The starting design was a 63-residue minibinder, modelled against a sequence from the beta subunit of a Lactobacillaceae phenylalanine--tRNA ligase. Its third strand paired with the target's backbone, its first two strands lay against a tryptophan, and its helix and tail covered a largely nonpolar surface. All structures and binding outcomes here are predictions, with no affinity measurements behind them.

Target sequence: MLNVSQLLDLGDVAGQIQLDADQVAILNQAINAVGFTGDLVVDTDPKFVVGYVESAEPHPDSDHLQVTTTQIGNGETLQLVSGSPNMKAGIKVVVAKVGAMMPSGLIIWPGALRGVESNGMIVSGRELALPNAPQQPGALILPDDFAEVGTPFDAKAPAAQALFE

Starting binder: GEFFVDIRQTPRRDPKTGRLLYEHLVAIRRENPPAVIPLRTVYDEPLSPDDIGRMADAILNPQ

Backbone model:
């Protein structure tokens, strides 16, 4: 019996991997064989995006958390709970959406922090592994002219790599 | 490194029909070196925890 790594010939490739159609078909045949509809598709939605914190209110059950409404482009907003000490309305940030994999390997899932749902994460420069990122806690605050809200954020792009130079 | 399969079921409204649907975000992931293969599917009935486990097992061991 071959596991998914061997059958799909994944090797030691790191980061976000996009399967091709033949590889997806193998997985769809596998779930179909055990009774599920085999219509898996690759999720191509960018998981890191430039956001804008529209509002930040104290969390009802915590003295250090804030409940934010954060714009992520195209008229969409997310409720994101943040413990960042610099969190406030009016800042441009990087949002890790549900399904994002942080450089640490952590996958962002929907959750509740002290009973309030958070549908993503407002991330720090350190969590993004950016060069020279501050060591103290705090959200990455982007320059206002860095990119438009909703733009995918690529930590490896030169503009991102230069944020703390 | 060893792969794992995580599946998260989230209800959502189909904006076209108003029907309640169940989106499944699927991550085939490895910790060392870190890798993720993001997939999704949408069903019109919820999966039980046993069904999610069976689906994850089939993805992890597709043969």
């Amino acid at each position: 019996m071959l596991n998914v790594s061997q059958l799909l010939d994944l090797g030691d490739v790191a980061g976000q991997i996009q399967l091709d159609a033949d590889q997806v078909a193998i997985l769809n045949q596998a779930i179909n064989a055990v009774g599920f509809t085999g219509d898996l598709v690759v999720d191509t939605d960018p998981k890191f995006v430039v956001g804008y914190v529209e509002s930040a209110e104290p969390h009802p059950d915590s003295d250090h958390l804030q409940v934010t409404t954060t714009q992520i482009g195209n008229g969409e907003t997310l409720q994101l709970v943040s413990g960042s000490p610099n969190m406030k309305a009016g800042i441009k940030v990087v949002v890790a959406k549900v399904g994002a994999m942080m450089p640490s390997g952590l996958i962002i899932w929907p959750g509740a922090l002290r009973g309030v749902e958070s549908n993503g994460m407002i991330v720090s420069g350190r969590e993004l592994a950016l060069p020279n990122a501050p060591q103290q806690p705090g959200a990455l605050i982007l320059p206002d002219d860095f990119a438009e809200v909703g733009t995918p954020f690529d930590a490896k792009a030169p503009a991102a790599q230069a944020l703390f130079e | 490194g060893e792969f794992f399969v995580d599946i998260r079921q989230t209800p959502r409204r189909d904006p076209k029909t108003g029907r309640l649907l169940y989106e499944h975000l699927v991550a085939i992931r490895r910790e060392n070196p870190p890798a993720v293969i993001p997939l999704r599917t949408v069903y019109d009935e919820p999966l039980s925890p046993d069904d999610i486990g069976r689906m994850a097992d089939a993805i992890l061991n597709p043969q």

Swaps are always in the binder, and each mutant was compared with its parent, the best design up to that point.

The first mutant carried R54→I, and its predicted affinity held steady. In the helix, R54 had hydrogen-bonded to the backbone of target V34 and rested on target F36. Isoleucine cannot make that bond but packed against both residues, so nonpolar contact seemed an adequate substitute.

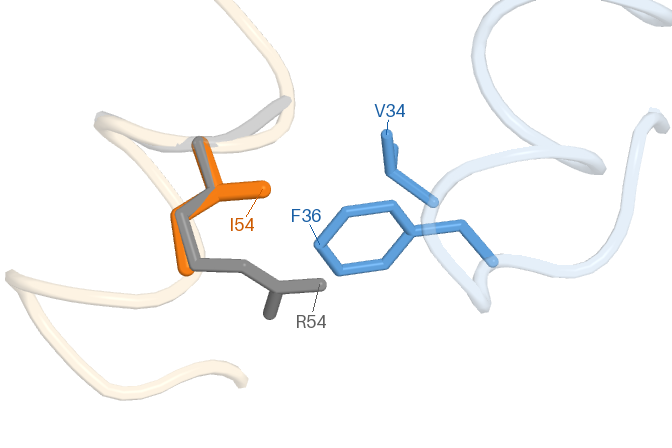
R54→I beside target V34 and F36, with the old binder overlaid on the new pose; in close-ups the old side chain is gray, the new one orange and target residues blue. Here and below, any dashes link polar atoms that lie close in one sampled model; the discussion ignores those that don't recur across predictions.

Between the parent and the mutant with D51→T and R54→N, neither was the better predicted binder. Both new helix side chains still touched target F36. The bond to target V34 was again lost, as was binder L47's contact with F36, which suggested that this patch tolerated smaller, uncharged residues.

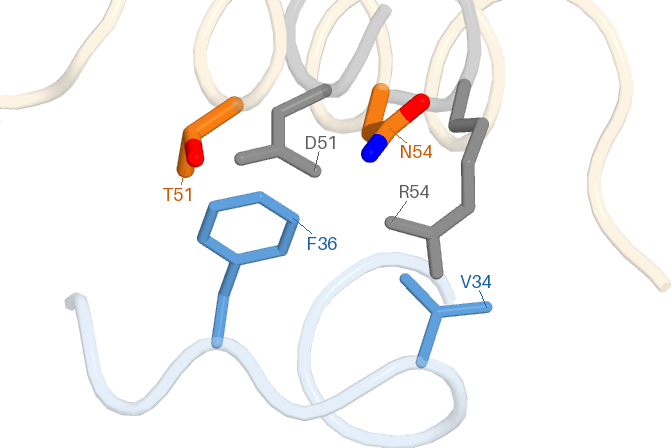
R54→N and D51→T with target V34 and F36.

The Q63→M mutant was computed to be comparable to the parent. The terminal glutamine had touched target L7. Methionine reached target L2 and Q6 as well and made a backbone hydrogen bond with L2, but extra contact at a probably mobile chain end brought no clear gain.

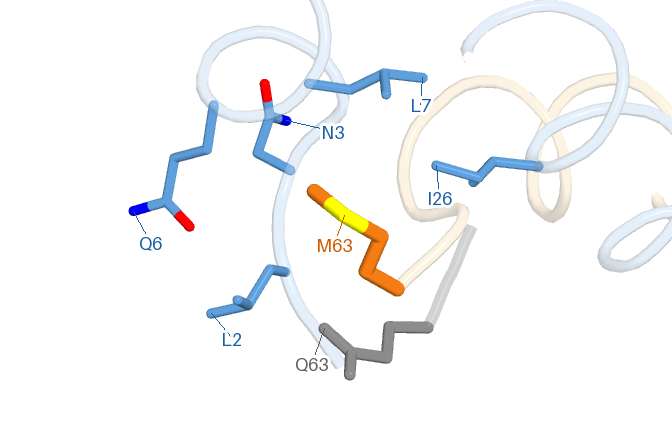
Q63→M among target L2, N3, Q6, L7 and I26.

With Y43→A, the mutant matched the parent in predicted binding. The third-strand tyrosine had lain against target T37 and hydrogen-bonded to its backbone. Alanine made no lasting contact with the target, so the ring and its hydroxyl appeared dispensable.

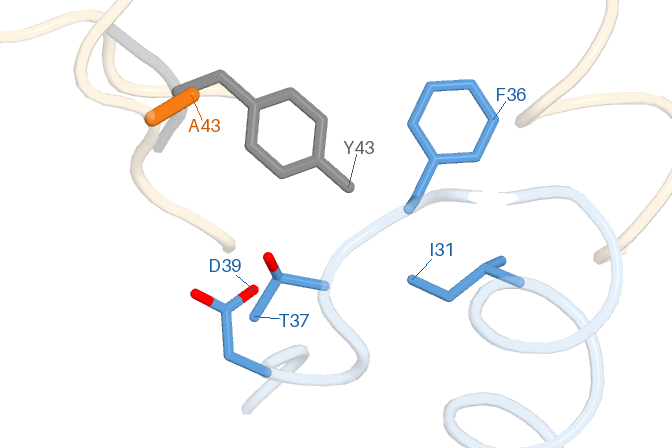
Y43→A near target I31, F36, T37 and D39.

Computed binding was essentially unaltered for A27→V with L47→V. In the second strand, valine sat on target W109 as alanine had, while the shortened loop residue at 47 only grazed target F36. A new salt bridge between binder R40 and target D43 did not shift the balance.

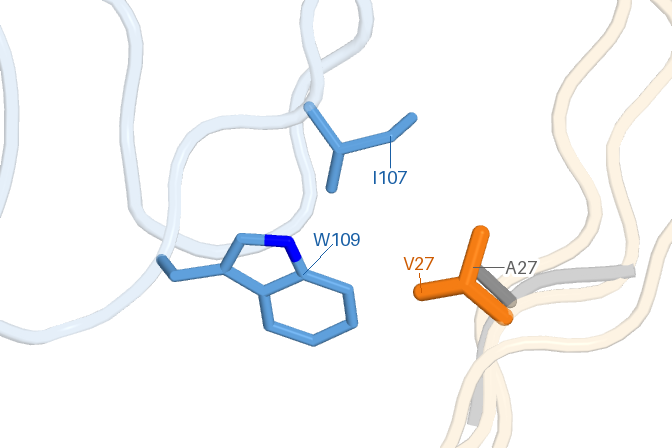
A27→V beside target I107 and W109.

In the predictions, A35→P with M55→W appeared to compromise binding. A35, in the third strand, had only brushed the target, and proline packed on target I17. The helix tryptophan kept methionine's contacts with target I31 and F36 and added L40. However, binder P34 lost its backbone hydrogen bond with target G15, and binder A58 left target I31. Proline may have distorted the strand, or the large ring may have propped up the helix; the two effects were not separated.

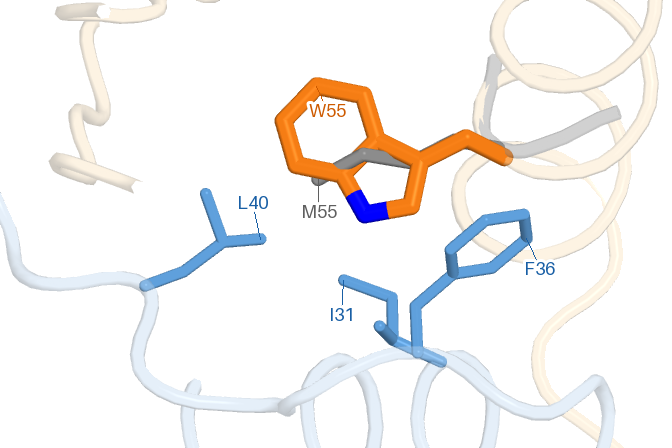
M55→W against target I31, F36 and L40.

The tail was modified by N61→S and Q63→R, and predicted affinity stayed level. Serine kept asparagine's contact with target M1, whereas arginine gave up target L7 and scarcely reached M1. The last residue again seemed to matter little.

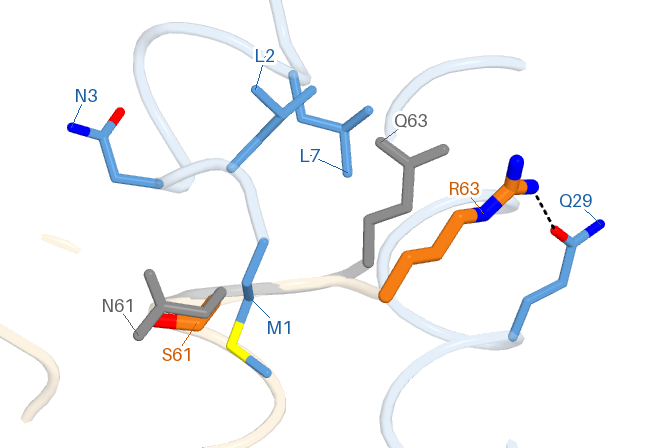
Q63→R and N61→S near target M1, L2, N3, L7 and Q29.

Of the parent and the mutant with A27→M and T41→V, the better predicted binder was the mutant. Methionine extended beyond target W109 to I107, a nonpolar pair suited to a long, flexible side chain. In the third strand, valine gave up threonine's hydrogen bond to target D39 and packed on D39 and L40. Binder R8 also gained a salt bridge with target E117 and a hydrogen bond to target N119. Neither swap was tested alone, and both were carried forward in the new parent.

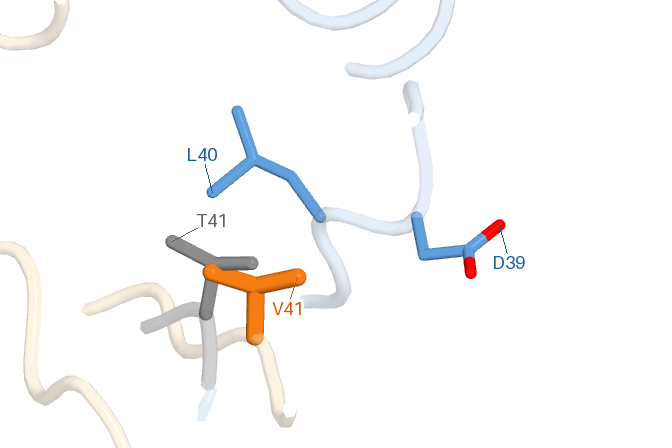
T41→V with target D39 and L40.

The mutant with D6→F and V36→H was a weaker predicted binder than this parent. In the first strand, phenylalanine lay on target W109, as aspartate had. In the third, histidine kept the backbone bonds with target G15 and I17 but lost valine's packing on Q16. Binder R8 also lost its links to target E117 and N119. Either a disturbance near R8 or a poor histidine fit could have been responsible.

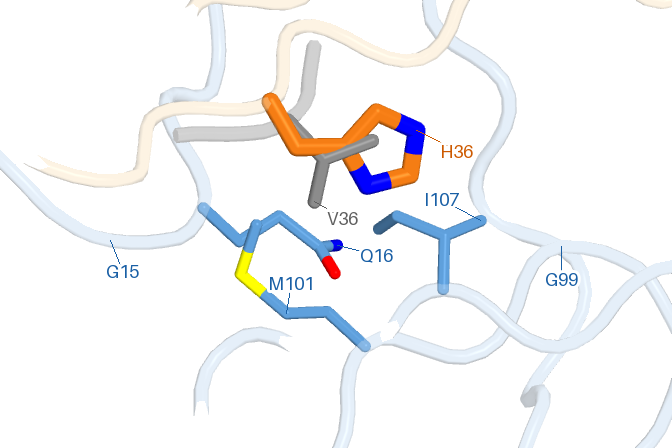
V36→H among target G15, Q16, G99, M101 and I107.

Set against the parent, D51→E came out level in predicted binding. Glutamate kept the charge and touched target F36 just as aspartate had, so the added length apparently offered this helix position nothing new.

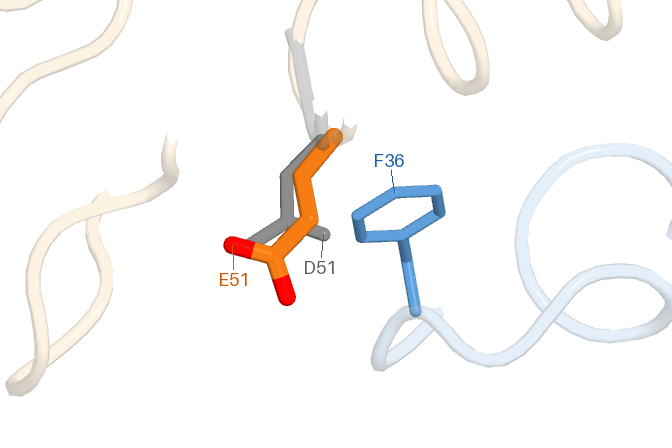
D51→E beside target F36.

Weaker binding was computed for V36→T with P62→L. Threonine kept the strand's backbone bonds but traded packing on target Q16 and M101 for I107. In the tail, proline had touched target N3 and V4; leucine left V4 and added L2, L7 and I26. Binder R8 lost its contact with target W109 and its salt bridge to E117. A hydroxyl in a largely nonpolar site or a floppier tail might explain the decline, but the swaps were not isolated.

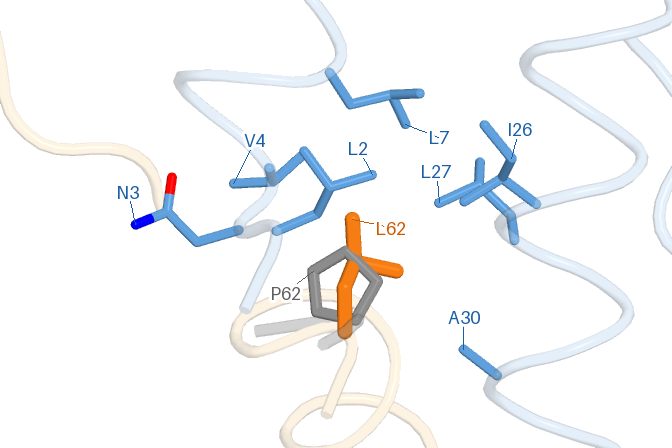
P62→L among target L2, N3, V4, L7, I26, L27 and A30.

As modelled, R12→K appeared to be neutral. Lysine preserved this first-strand position's salt bridge with target E76, suggesting that either positive side chain would serve.

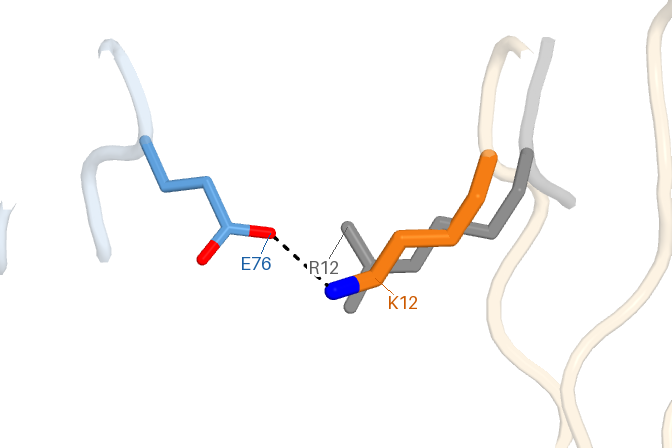
R12→K with target E76.

When the binder took I7→F and R30→N, its predicted affinity held steady. Position 7, in the first strand, hardly met target W109 with either side chain. R30, in the second, had hydrogen-bonded to the backbone of target G11 and V13, while the shorter asparagine only skimmed target I107. Those bonds may have been worth little, or offset by new packing of binder A35 on target A14 and binder M55 on target L40.

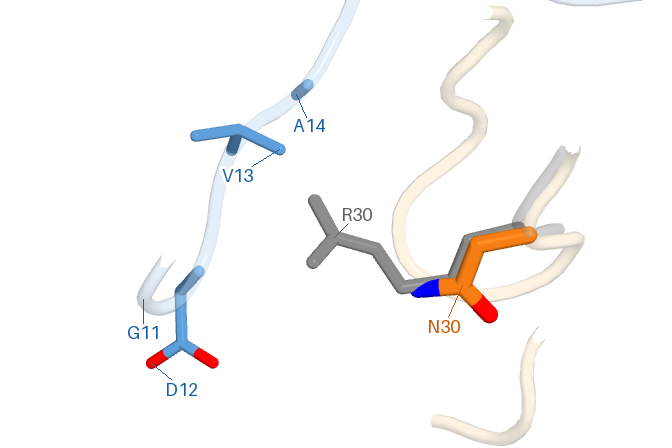
R30→N near target G11, D12, V13 and A14.

Between the parent and the P38→T mutant, the predictions favored the mutant. Proline, in the third strand, had packed on target Q16 and made a backbone hydrogen bond with target D43. Threonine left Q16, kept the backbone bond, added a side-chain hydrogen bond to D43 and packed on D43 and K47. A small hydroxyl-bearing residue that is comfortable in strands plausibly suited this charged spot. This mutant became the parent.

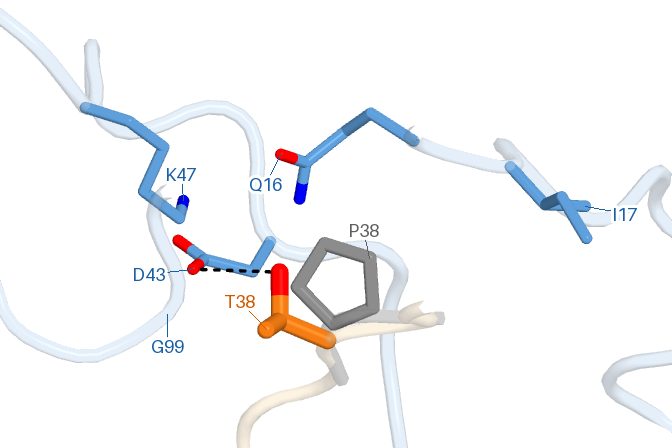
P38→T among target Q16, I17, D43, K47 and G99.

The V36→N mutant was predicted to bind more weakly than the parent. Valine had nestled among target Q16, M101 and I107. Asparagine retained the strand pairing and added hydrogen bonds to target Q16 and the backbone of G99, but it lost M101, and binder T38 lost its side-chain bond to target D43. The new bonds probably did not repay the cost of taking an amide out of water. A preference for nonpolar packing here would also fit the histidine and threonine mutants.

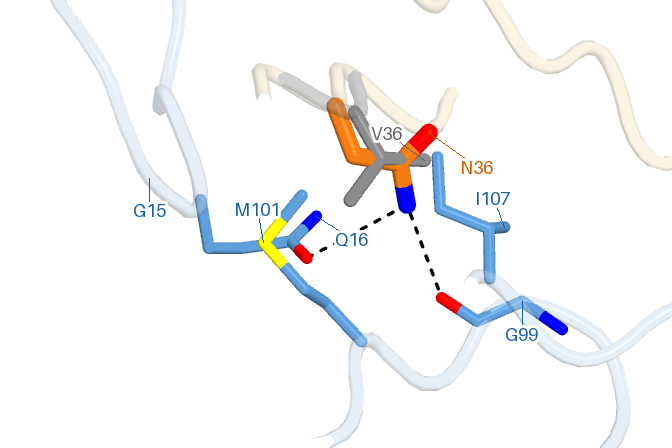
V36→N among target G15, Q16, G99, M101 and I107.

With P34→K and Y43→M, the mutant underperformed the parent in predicted binding. In the loop before the third strand, lysine kept proline's backbone bond with target G15 and its contact with G105, but lost M101. Methionine gave up tyrosine's contacts with target T37 and only brushed G38. Since alanine had been tolerated at 43 in an earlier parent, position 34 was the likelier cause.

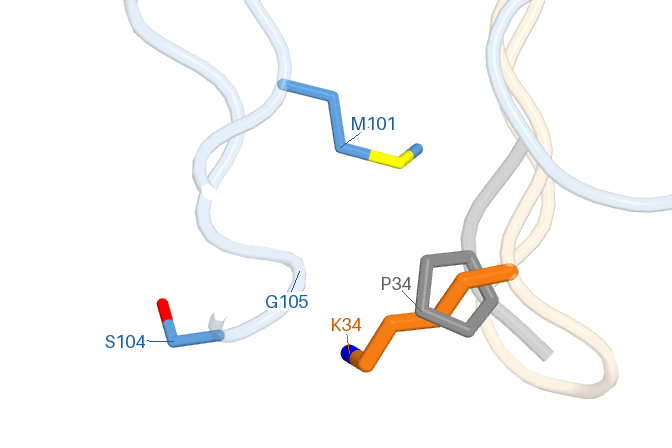
P34→K near target M101, S104 and G105.

Far weaker binding was computed for P34→L. Leucine kept proline's contacts with target G15, M101 and G105 and added I107, so local contacts did not explain the drop. Farther along, binder T38 lost its side-chain bond to target D43 and its packing on K47, and binder R40 lost a salt bridge with target D45. Proline's rigid ring may have set the path into the strand, which neither leucine nor lysine could do.

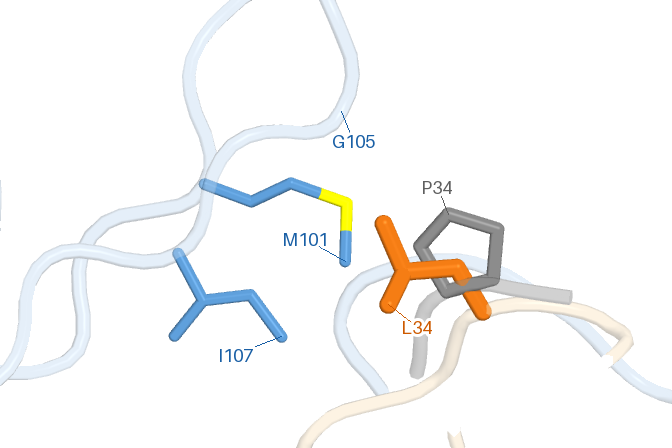
P34→L with target M101, G105 and I107.

The best design overall carried A27→M, P38→T and T41→V. It was predicted to bind far better than the start, with a confidently modelled interface.

Final binder: GEFFVDIRQTPRRDPKTGRLLYEHLVMIRRENPPAVITLRVVYDEPLSPDDIGRMADAILNPQ

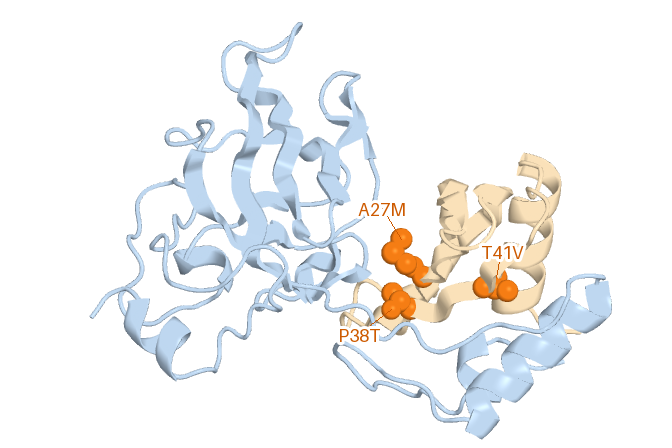
The final complex, with the target pale blue, the binder pale orange and the side chains that differ from the start as orange spheres.

For this target, the predictions favored a binder strand making backbone bonds with target G15, I17, V41 and D43. That strand did best with a rigid proline leading in at 34, a compact nonpolar valine at 36 against target M101 and I107, and a threonine at 38 bonding to target D43. Methionine at binder 27, on target W109, and valine at binder 41, on target L40, were favored as a pair. Positive side chains at binder 8, 12 and 40 met acidic target residues, although only position 12 was varied.

Binder F3, I37 and L39 supplied nonpolar packing but were never swapped. The helix covered target I31, V34 and F36 and tolerated changes at binder 51 and 54, while positions 7, 30, 43, 47, 61 and 63 also accepted the swaps tried. The predictions argued most clearly against replacing binder P34 or putting a polar residue at 36. With less certainty, because they came in pairs, they also disfavored phenylalanine at 6, proline at 35, tryptophan at 55 and leucine at 62.